Target, a bacterial ABM domain-containing protein: MSKKLSIIRFKPKPEHYDDFLQDVIENGKEREPGTHFVMKKDDEVIAIVIRDSEGFEQSAQDGVVNWLDERRPMLQEFDPVNRHTIPMTGDLIE

Starting nanobody (numbered sequentially, like the target): QVQLQESGGGLVQAGGSLRLSCAASGSNFRHYDMGWYRQAPGKQREFVAISRRDDTKYAGSVKGRFTISRDNAKNTVYLQMNSLEPEDTAVYYCNVRSPEFDYWGQGTQVTVSA

Here is the predicted structure of the unmutated complex.
């Protein structure tokens, strides 16, 4: 069974950093154990997500967009193209 | 599984035109950003154009010459490239992204001869 690994960078505003970090942690608790990790680095919060390739279309839908849209006021934009997230997705090699 | 298939690349003389297409497998991609990047020999991959739900963006070097469009019913994004210059020579990559995921095509070669 093939899997994908995504790394998602966020840059919270300084005054919202801890609250946003907690929100990402809580979001991860809704996933299967061992498939979601959170990293702090400088002014960024970084989520690492592992998922099965077969479920991508369903899991990529409106839920994540809505979750992010509610939290955009807490975040800084990286640039006009990426805006509030920089994702990177690849094949997980085990 | 998401797959991206680019087409429309090739060899063209300066001043010519090409139209690139990228079809994404699956459904419900209407909320995703779809776009084009390119990589010339010896250079880093660079942004060309992106189509979002509510806007489009272009790199300064292609603005006015290239036009991005999309057909959400077909999960397909297009890049119309006019007034091509030798500096546009590169492998062009399709990208589909959400706030949480990104996917890349295999790339299609565009070569613009003087």
């Amino acid at each position: 069974m093939s899997k994908k690994l995504s790394i998602i960078r966020f840059k919270p505003k300084p005054e919202h950093y801890d609250d946003f970090l907690q929100d990402v942690i809580e979001n991860g608790k809704e996933r299967e154990p061992g498939t979601h990790f959170v990293m702090k680095k400088d002014d960024e919060v970084i989520a690492i997500v592992i998922r099965d390739s077969e479920g991508f279309e369903q899991s990529a839908q409106d839920g994540v967009v809505n979750w992010l849209d509610e939290r955009r006021p807490m975040l800084q934009e990286f640039d006009p193209v990426n805006r509030h997230t920089i994702p990177m997705t690849g094949d997980l090699i085990e | 599984q998401v797959q991206l298939q680019e087409s429309g690349g090739g060899l063209v003389q300066a001043g010519g035109s090409l139209r690139l297409s990228c079809a994404a497998s699956g459904s419900n991609f209407r909320h995703y950003d779809m776009g084009w990047y390119r990589q010339a020999p010896g250079k880093q991959r660079e942004f060309v154009a992106i189509s979002r739900r509510d806007d489009t963006k272009y790199a300064g070097s292609v603005k006015g010459r290239f036009t991005i469009s999309r057909d959400n019913a077909k999960n397909t994004v297009y890049l119309q490239m006019n007034s091509l210059e030798p500096e546009d020579t590169a492998v062009y990559y399709c990208n589909v992204r959400s706030p949480e995921f990104d996917y890349w095509g295999q790339g299609t070669q565009v070569t613009v001869s003087a």

All structures and outcomes described here are computed predictions, unverified by measurement.

## Variant 1

Once Arg52Phe + Asp102Ser was introduced, the binder was predicted to grip the target far more loosely than the starting template. Arg52 (CDR2) had hydrogen-bonded to the backbone of target Pro80 and Val81, and Asp102 (CDR3) to that of target Thr89. The variant could not be placed reliably, leaving the responsible mutation unidentified.

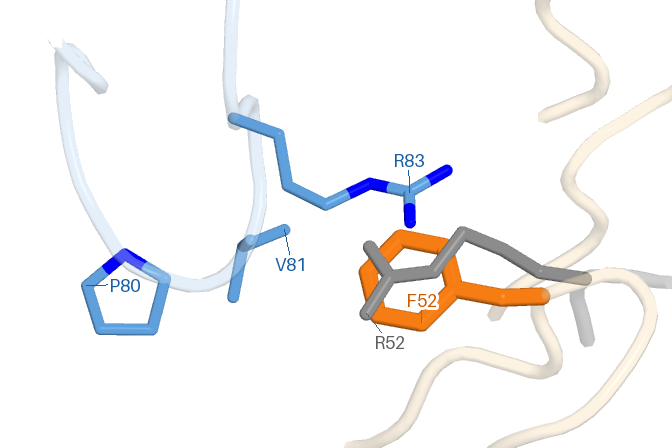
Arg52Phe near target Pro80, Val81 and Arg83, with the old side chain gray, the new one orange and target residues blue. In every panel, a dashed line is a polar contact in that particular model; some don't hold up in repeat predictions, and the text doesn't count them.

## Variant 2

In silico, the affinity of Asn28Ser + Tyr32His declined sharply. Of these CDR1 residues, Asn28 had lacked stable contacts and Tyr32 had only grazed target Gln61. No dependable binding mode emerged, which such sparse contacts did not explain.

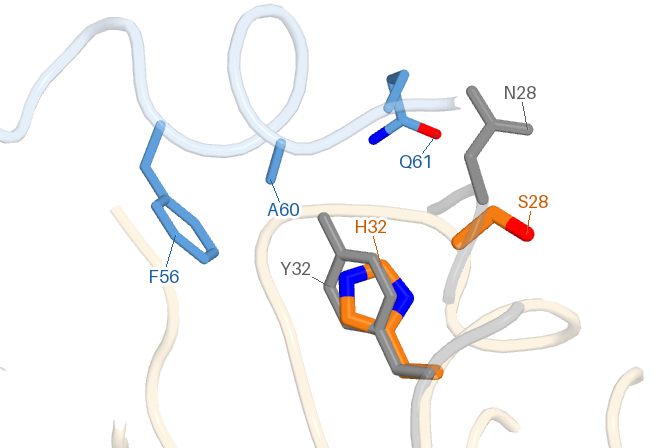
Asn28Ser + Tyr32His, overlaid on the template's pose, near target Phe56, Ala60 and Gln61.

## Variant 3

The prediction for Lys57Tyr + Asp102Ser was greatly enhanced binding, and it became the template. In CDR2, Lys57 had merely brushed target Pro80, whereas tyrosine lay against Pro80 and Val81, a nonpolar patch plausibly suited to a ring. Ser102 gave up target Met88 but retained the Pro87 contact and a main-chain hydrogen bond to Thr89. The mutations' shares could not be separated.

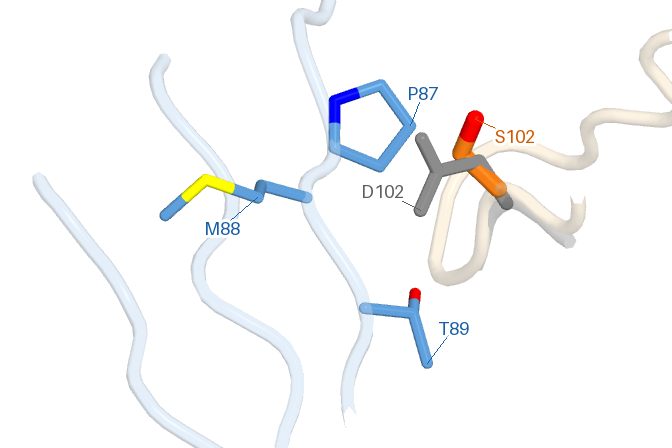
Asp102Ser near target Pro87, Met88 and Thr89.

## Variant 4

For Tyr32Trp + Ser102Phe, computed binding was much lower. Tyr32 had rested against target Gln61, but tryptophan only skimmed Glu57, Gln58 and Gln61. Phe102 still met target Pro87 but lost the Thr89 hydrogen bond. The larger rings may have fitted poorly, despite new hydrogen bonds from binder Gln1 and Asn28.

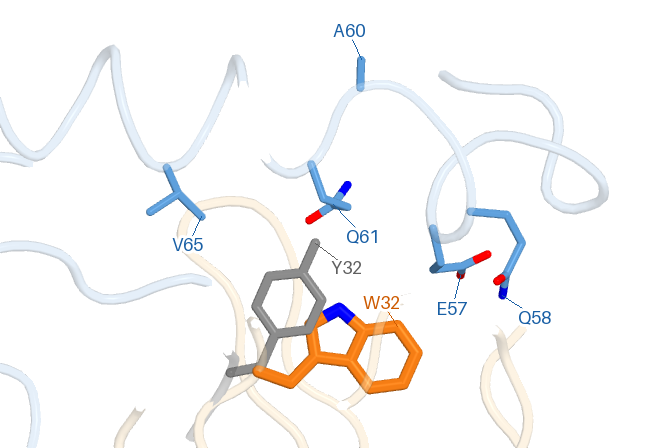
Tyr32Trp near target Glu57, Gln58 and Gln61.

## Variant 5

Modelling suggested that Arg53Thr + Ser102Arg bound far less tightly than the template. Threonine removed the light contact of CDR2 Arg53 with target Asp69. Arg102 gained a hydrogen bond to target Asn82 but lost the one to Thr89, while binder Arg52 and Glu100 lost theirs to target Val81 and Ser6. The long side chain may have unsettled neighbouring contacts.

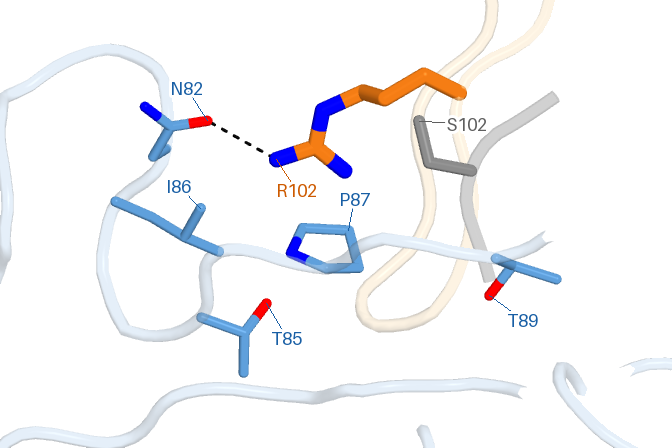
Ser102Arg near target Asn82, Pro87 and Thr89.

## Variant 6

With Arg97Lys + Glu100Tyr in CDR3, the predicted grip was much looser. Lys97 preserved the hydrogen bond to target Asn82. Tyr100 touched target Ile8 and Leu68 but forfeited glutamate's salt bridges to Arg31 and Arg51 and its main-chain bond to Ser6. Losing this charge pairing was a likely cost.

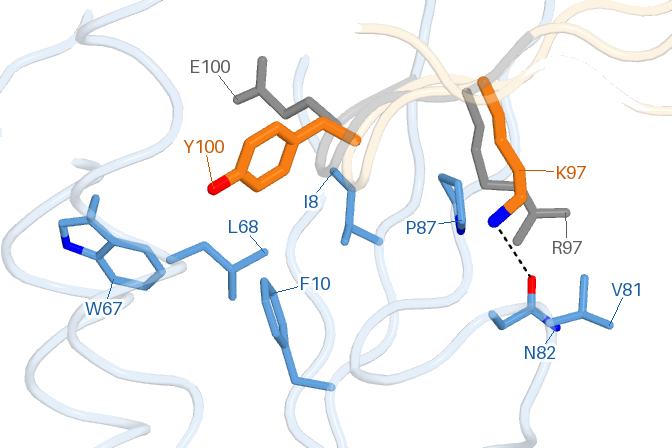
Arg97Lys + Glu100Tyr near target Ile8, Leu68 and Asn82.

## Variant 7

The computed affinity of Ser98Thr + Glu100Tyr fell below the template's. CDR3 position 98 remained marginal, with threonine grazing target Ala60 and Pro87. Tyr100 kept the target Ser6 bond and Val64 contact this time, but both salt bridges were again absent, suggesting that a neutral ring could not replace the acid.

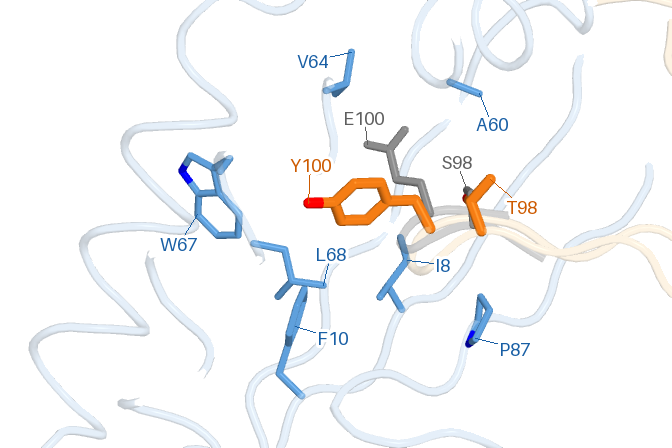
Ser98Thr + Glu100Tyr near target Ala60, Val64 and Pro87.

## Variant 8

Tyr57Lys + Ser102Glu was predicted to reduce binding substantially. Lys57 lost the packing against target Pro80 and Val81. Glu102 reached target Met88 and kept Pro87 and Thr89, although binder Tyr103 disengaged from target Lys4 and Thr89. This nearly reversed variant 3, supporting the tyrosine and serine as a pair.

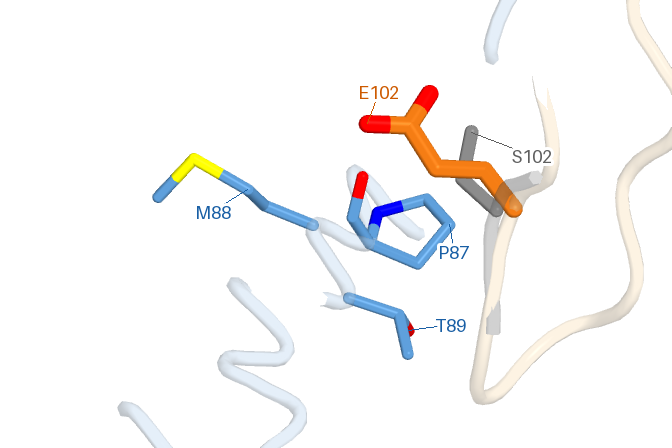
Ser102Glu near target Pro87, Met88 and Thr89.

## Variant 9

For Ser98Gly + Ser102Lys, modelled binding was lower. Both positions retained their target partners, Thr85 and Pro87 faintly at 98, and Pro87 and Thr89 at 102. Only the contact of binder Gln1 with target Ser53 vanished, so the cause was unclear, although glycine might have loosened CDR3.

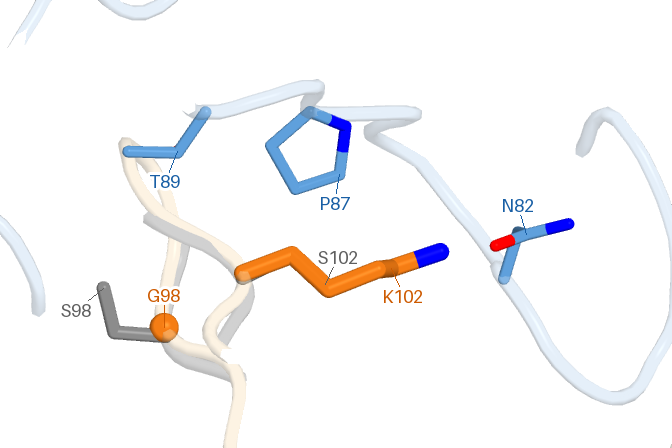
Ser98Gly + Ser102Lys near target Asn82, Pro87 and Thr89.

## Variant 10

Ser27Val + Tyr32Arg, both in CDR1, was expected to bind less tightly. Val27 made firmer contact with target Glu57, and Arg32 exchanged packing on target Gln61 for hydrogen bonds to the backbone of Phe56, Glu57 and Ser59. Binder Pro99, however, lost target Val64. The added polar contacts may have come at the expense of nonpolar packing.

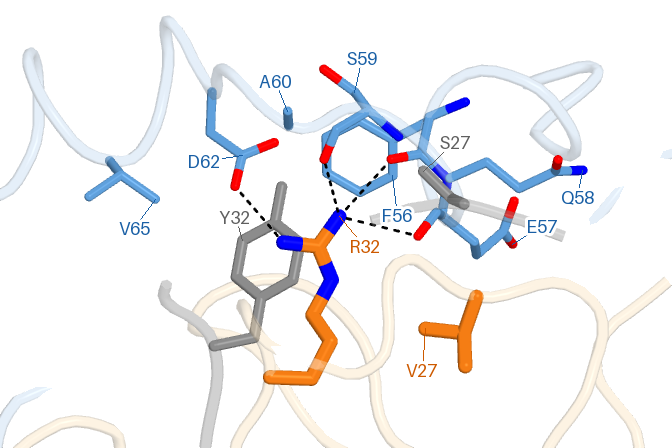
Ser27Val + Tyr32Arg near target Phe56, Glu57 and Ser59.

## Variant 11

After Gly26Thr + Glu100Lys, the predicted grip was far weaker, and the binder's placement was uncertain. Gly26 (CDR1) had made no lasting contact. Lysine reversed the charge that had paired with target Arg31 and Arg51, making repulsion a plausible explanation, though an effect of threonine on the loop was not excluded.

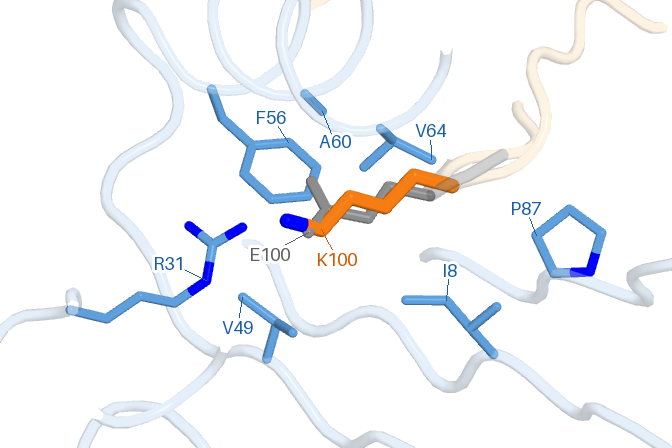
Glu100Lys near target Ile8, Arg31 and Val64.

## Variant 12

In silico, affinity improved with His31Arg + Pro99Val, which became the template. Binder His31 (CDR1) had been unengaged, whereas the longer arginine lay against target Val65 and hydrogen-bonded to Asn66. Val99 (CDR3) preserved proline's nonpolar contacts with target Val64, Val65 and Leu68. Arginine's reach offered one explanation, but valine might also have contributed.

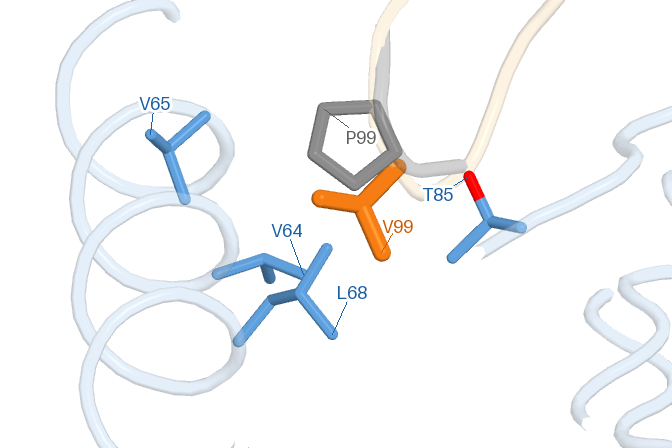
Pro99Val near target Val64, Val65 and Leu68.

## Variant 13

The prediction for Arg52Phe + Phe101Leu was reduced binding. Phe52 touched target Val81 and Arg83 but could not reproduce arginine's hydrogen bonds to the Pro80 and Val81 backbone, a probable cost. In CDR3, Leu101 kept target Phe56 and traded Gln61 for Glu57. A new salt bridge between binder Asp55 and target Arg83 apparently did not compensate.

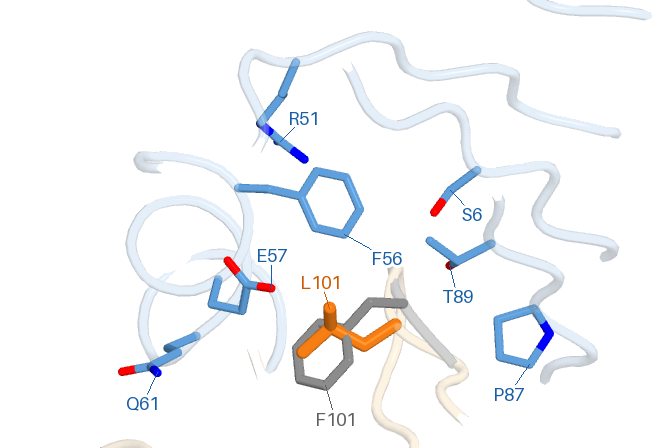
Phe101Leu near target Phe56, Glu57 and Gln61.

## Variant 14

For Tyr32His + Arg53Phe, calculated binding was lower. His32 settled against target Gln61, which tyrosine had only brushed in this template. Phe53 found no stable partner, abolishing arginine's salt bridge to target Asp69, and binder Val99 lost target Val65. Those losses probably outweighed relief of any repulsion from target Arg72.

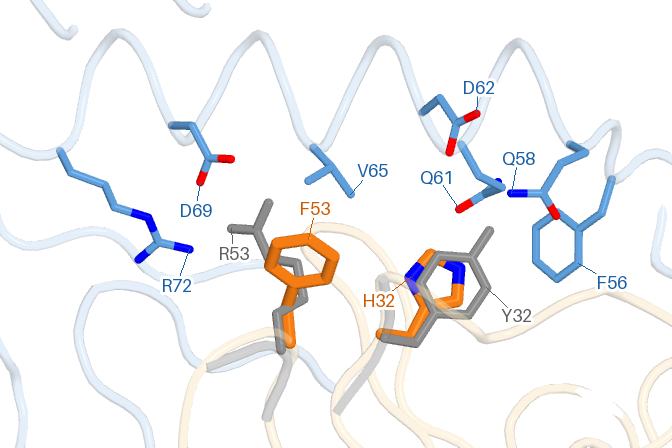
Tyr32His + Arg53Phe near target Gln61, Asp69 and Arg72.

## Variant 15

Arg52Val + Glu100Lys appeared in the model to bind far less tightly, with no trustworthy orientation on the target. Valine's side chain could not donate hydrogen bonds to target Pro80 and Val81, and lysine replaced the acid paired with target Arg31. Either change could have been responsible.

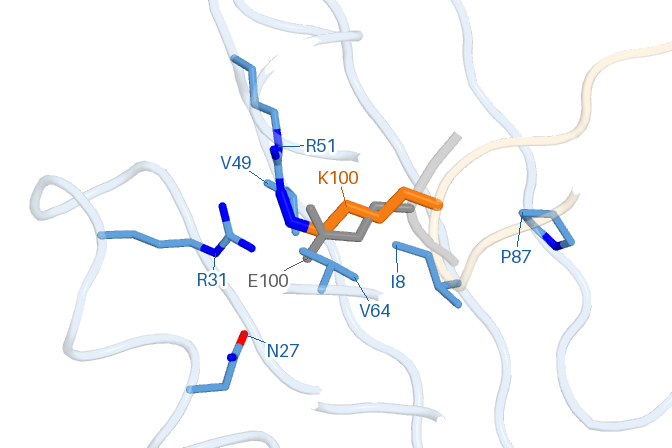
Glu100Lys near target Arg31, Val49 and Arg51.

## Variant 16

Once Arg52Leu + Glu100Gln was made, the predicted grip was much looser, and the pose was again unresolved. Glutamine approximated glutamate's shape without the charge that complemented target Arg31. Because leucine also removed the hydrogen-bond donors facing target Pro80 and Val81, the role of charge was not isolated.

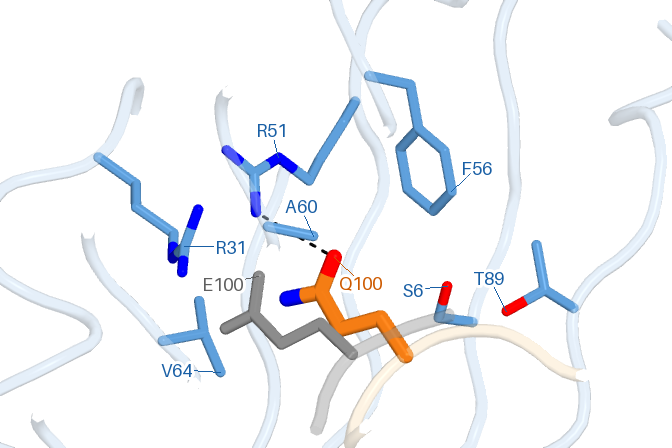
Glu100Gln near target Ser6, Arg31 and Arg51.

## Variant 17

The computed affinity of Ser27Gly + Ser98Ala improved over the template's, and both mutations were retained. Gly27 surrendered serine's hydrogen bond to target Gln58, and Ala98 only grazed target Thr85 and Pro87. The gains lay elsewhere: binder Tyr32 hydrogen-bonded to target Asp62 and met Val65, while Glu100 added a main-chain bond to target Arg51. The smaller residues may have let the loops settle more favorably.

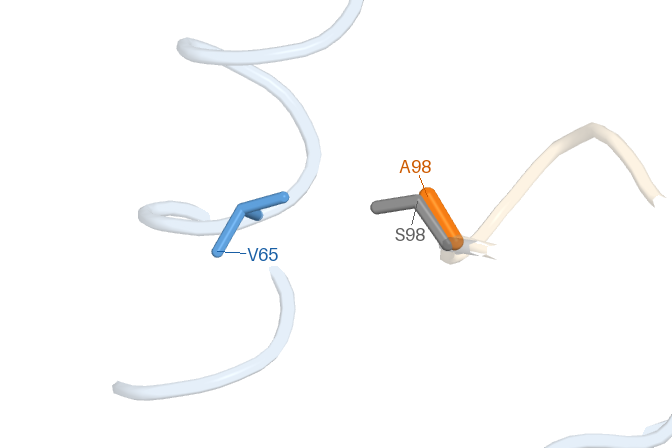
Ser98Ala near target Val65.

## Final design

Variant 17 was the best overall and was predicted, with a confidently modelled interface, to bind far better than the starting nanobody. It carried Ser27Gly + His31Arg + Lys57Tyr + Ser98Ala + Pro99Val + Asp102Ser.

Final sequence: QVQLQESGGGLVQAGGSLRLSCAASGGNFRRYDMGWYRQAPGKQREFVAISRRDDTYYAGSVKGRFTISRDNAKNTVYLQMNSLEPEDTAVYYCNVRAVEFSYWGQGTQVTVSA

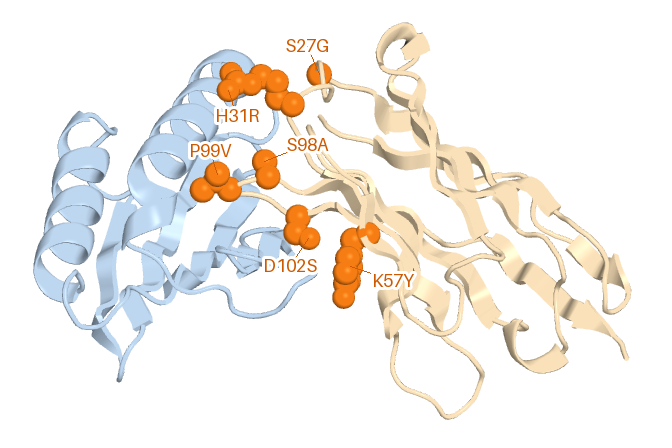
The final complex, with the target pale blue, the binder pale orange and side chains differing from the start as orange spheres.

Mutations were always paired, so individual preferences remained inferences. In CDR3, the predictions favored an acid at 100, near target Arg31 and Arg51, nonpolar Val99 against target Val64, Val65 and Leu68, and small Ser102 beside target Pro87 and Thr89. Binder Arg97, Phe101 and Tyr103 completed that loop's interface.

In CDR2, they favored hydrogen-bond donation from Arg52 to the backbone of target Pro80 and Val81, an aromatic ring at 57 over the same residues, and positive charge at 53 opposite target Asp69. In CDR1, they favored Gly27, a long Arg31 reaching target Val65 and Asn66, and Tyr32 hydrogen-bonding to target Gln58 and Asp62.

The predictions argued against neutralizing or reversing the charge at binder position 100, placing nonpolar residues at 52, removing Arg53, replacing Tyr32 and enlarging position 102, even where a variant gained new contacts.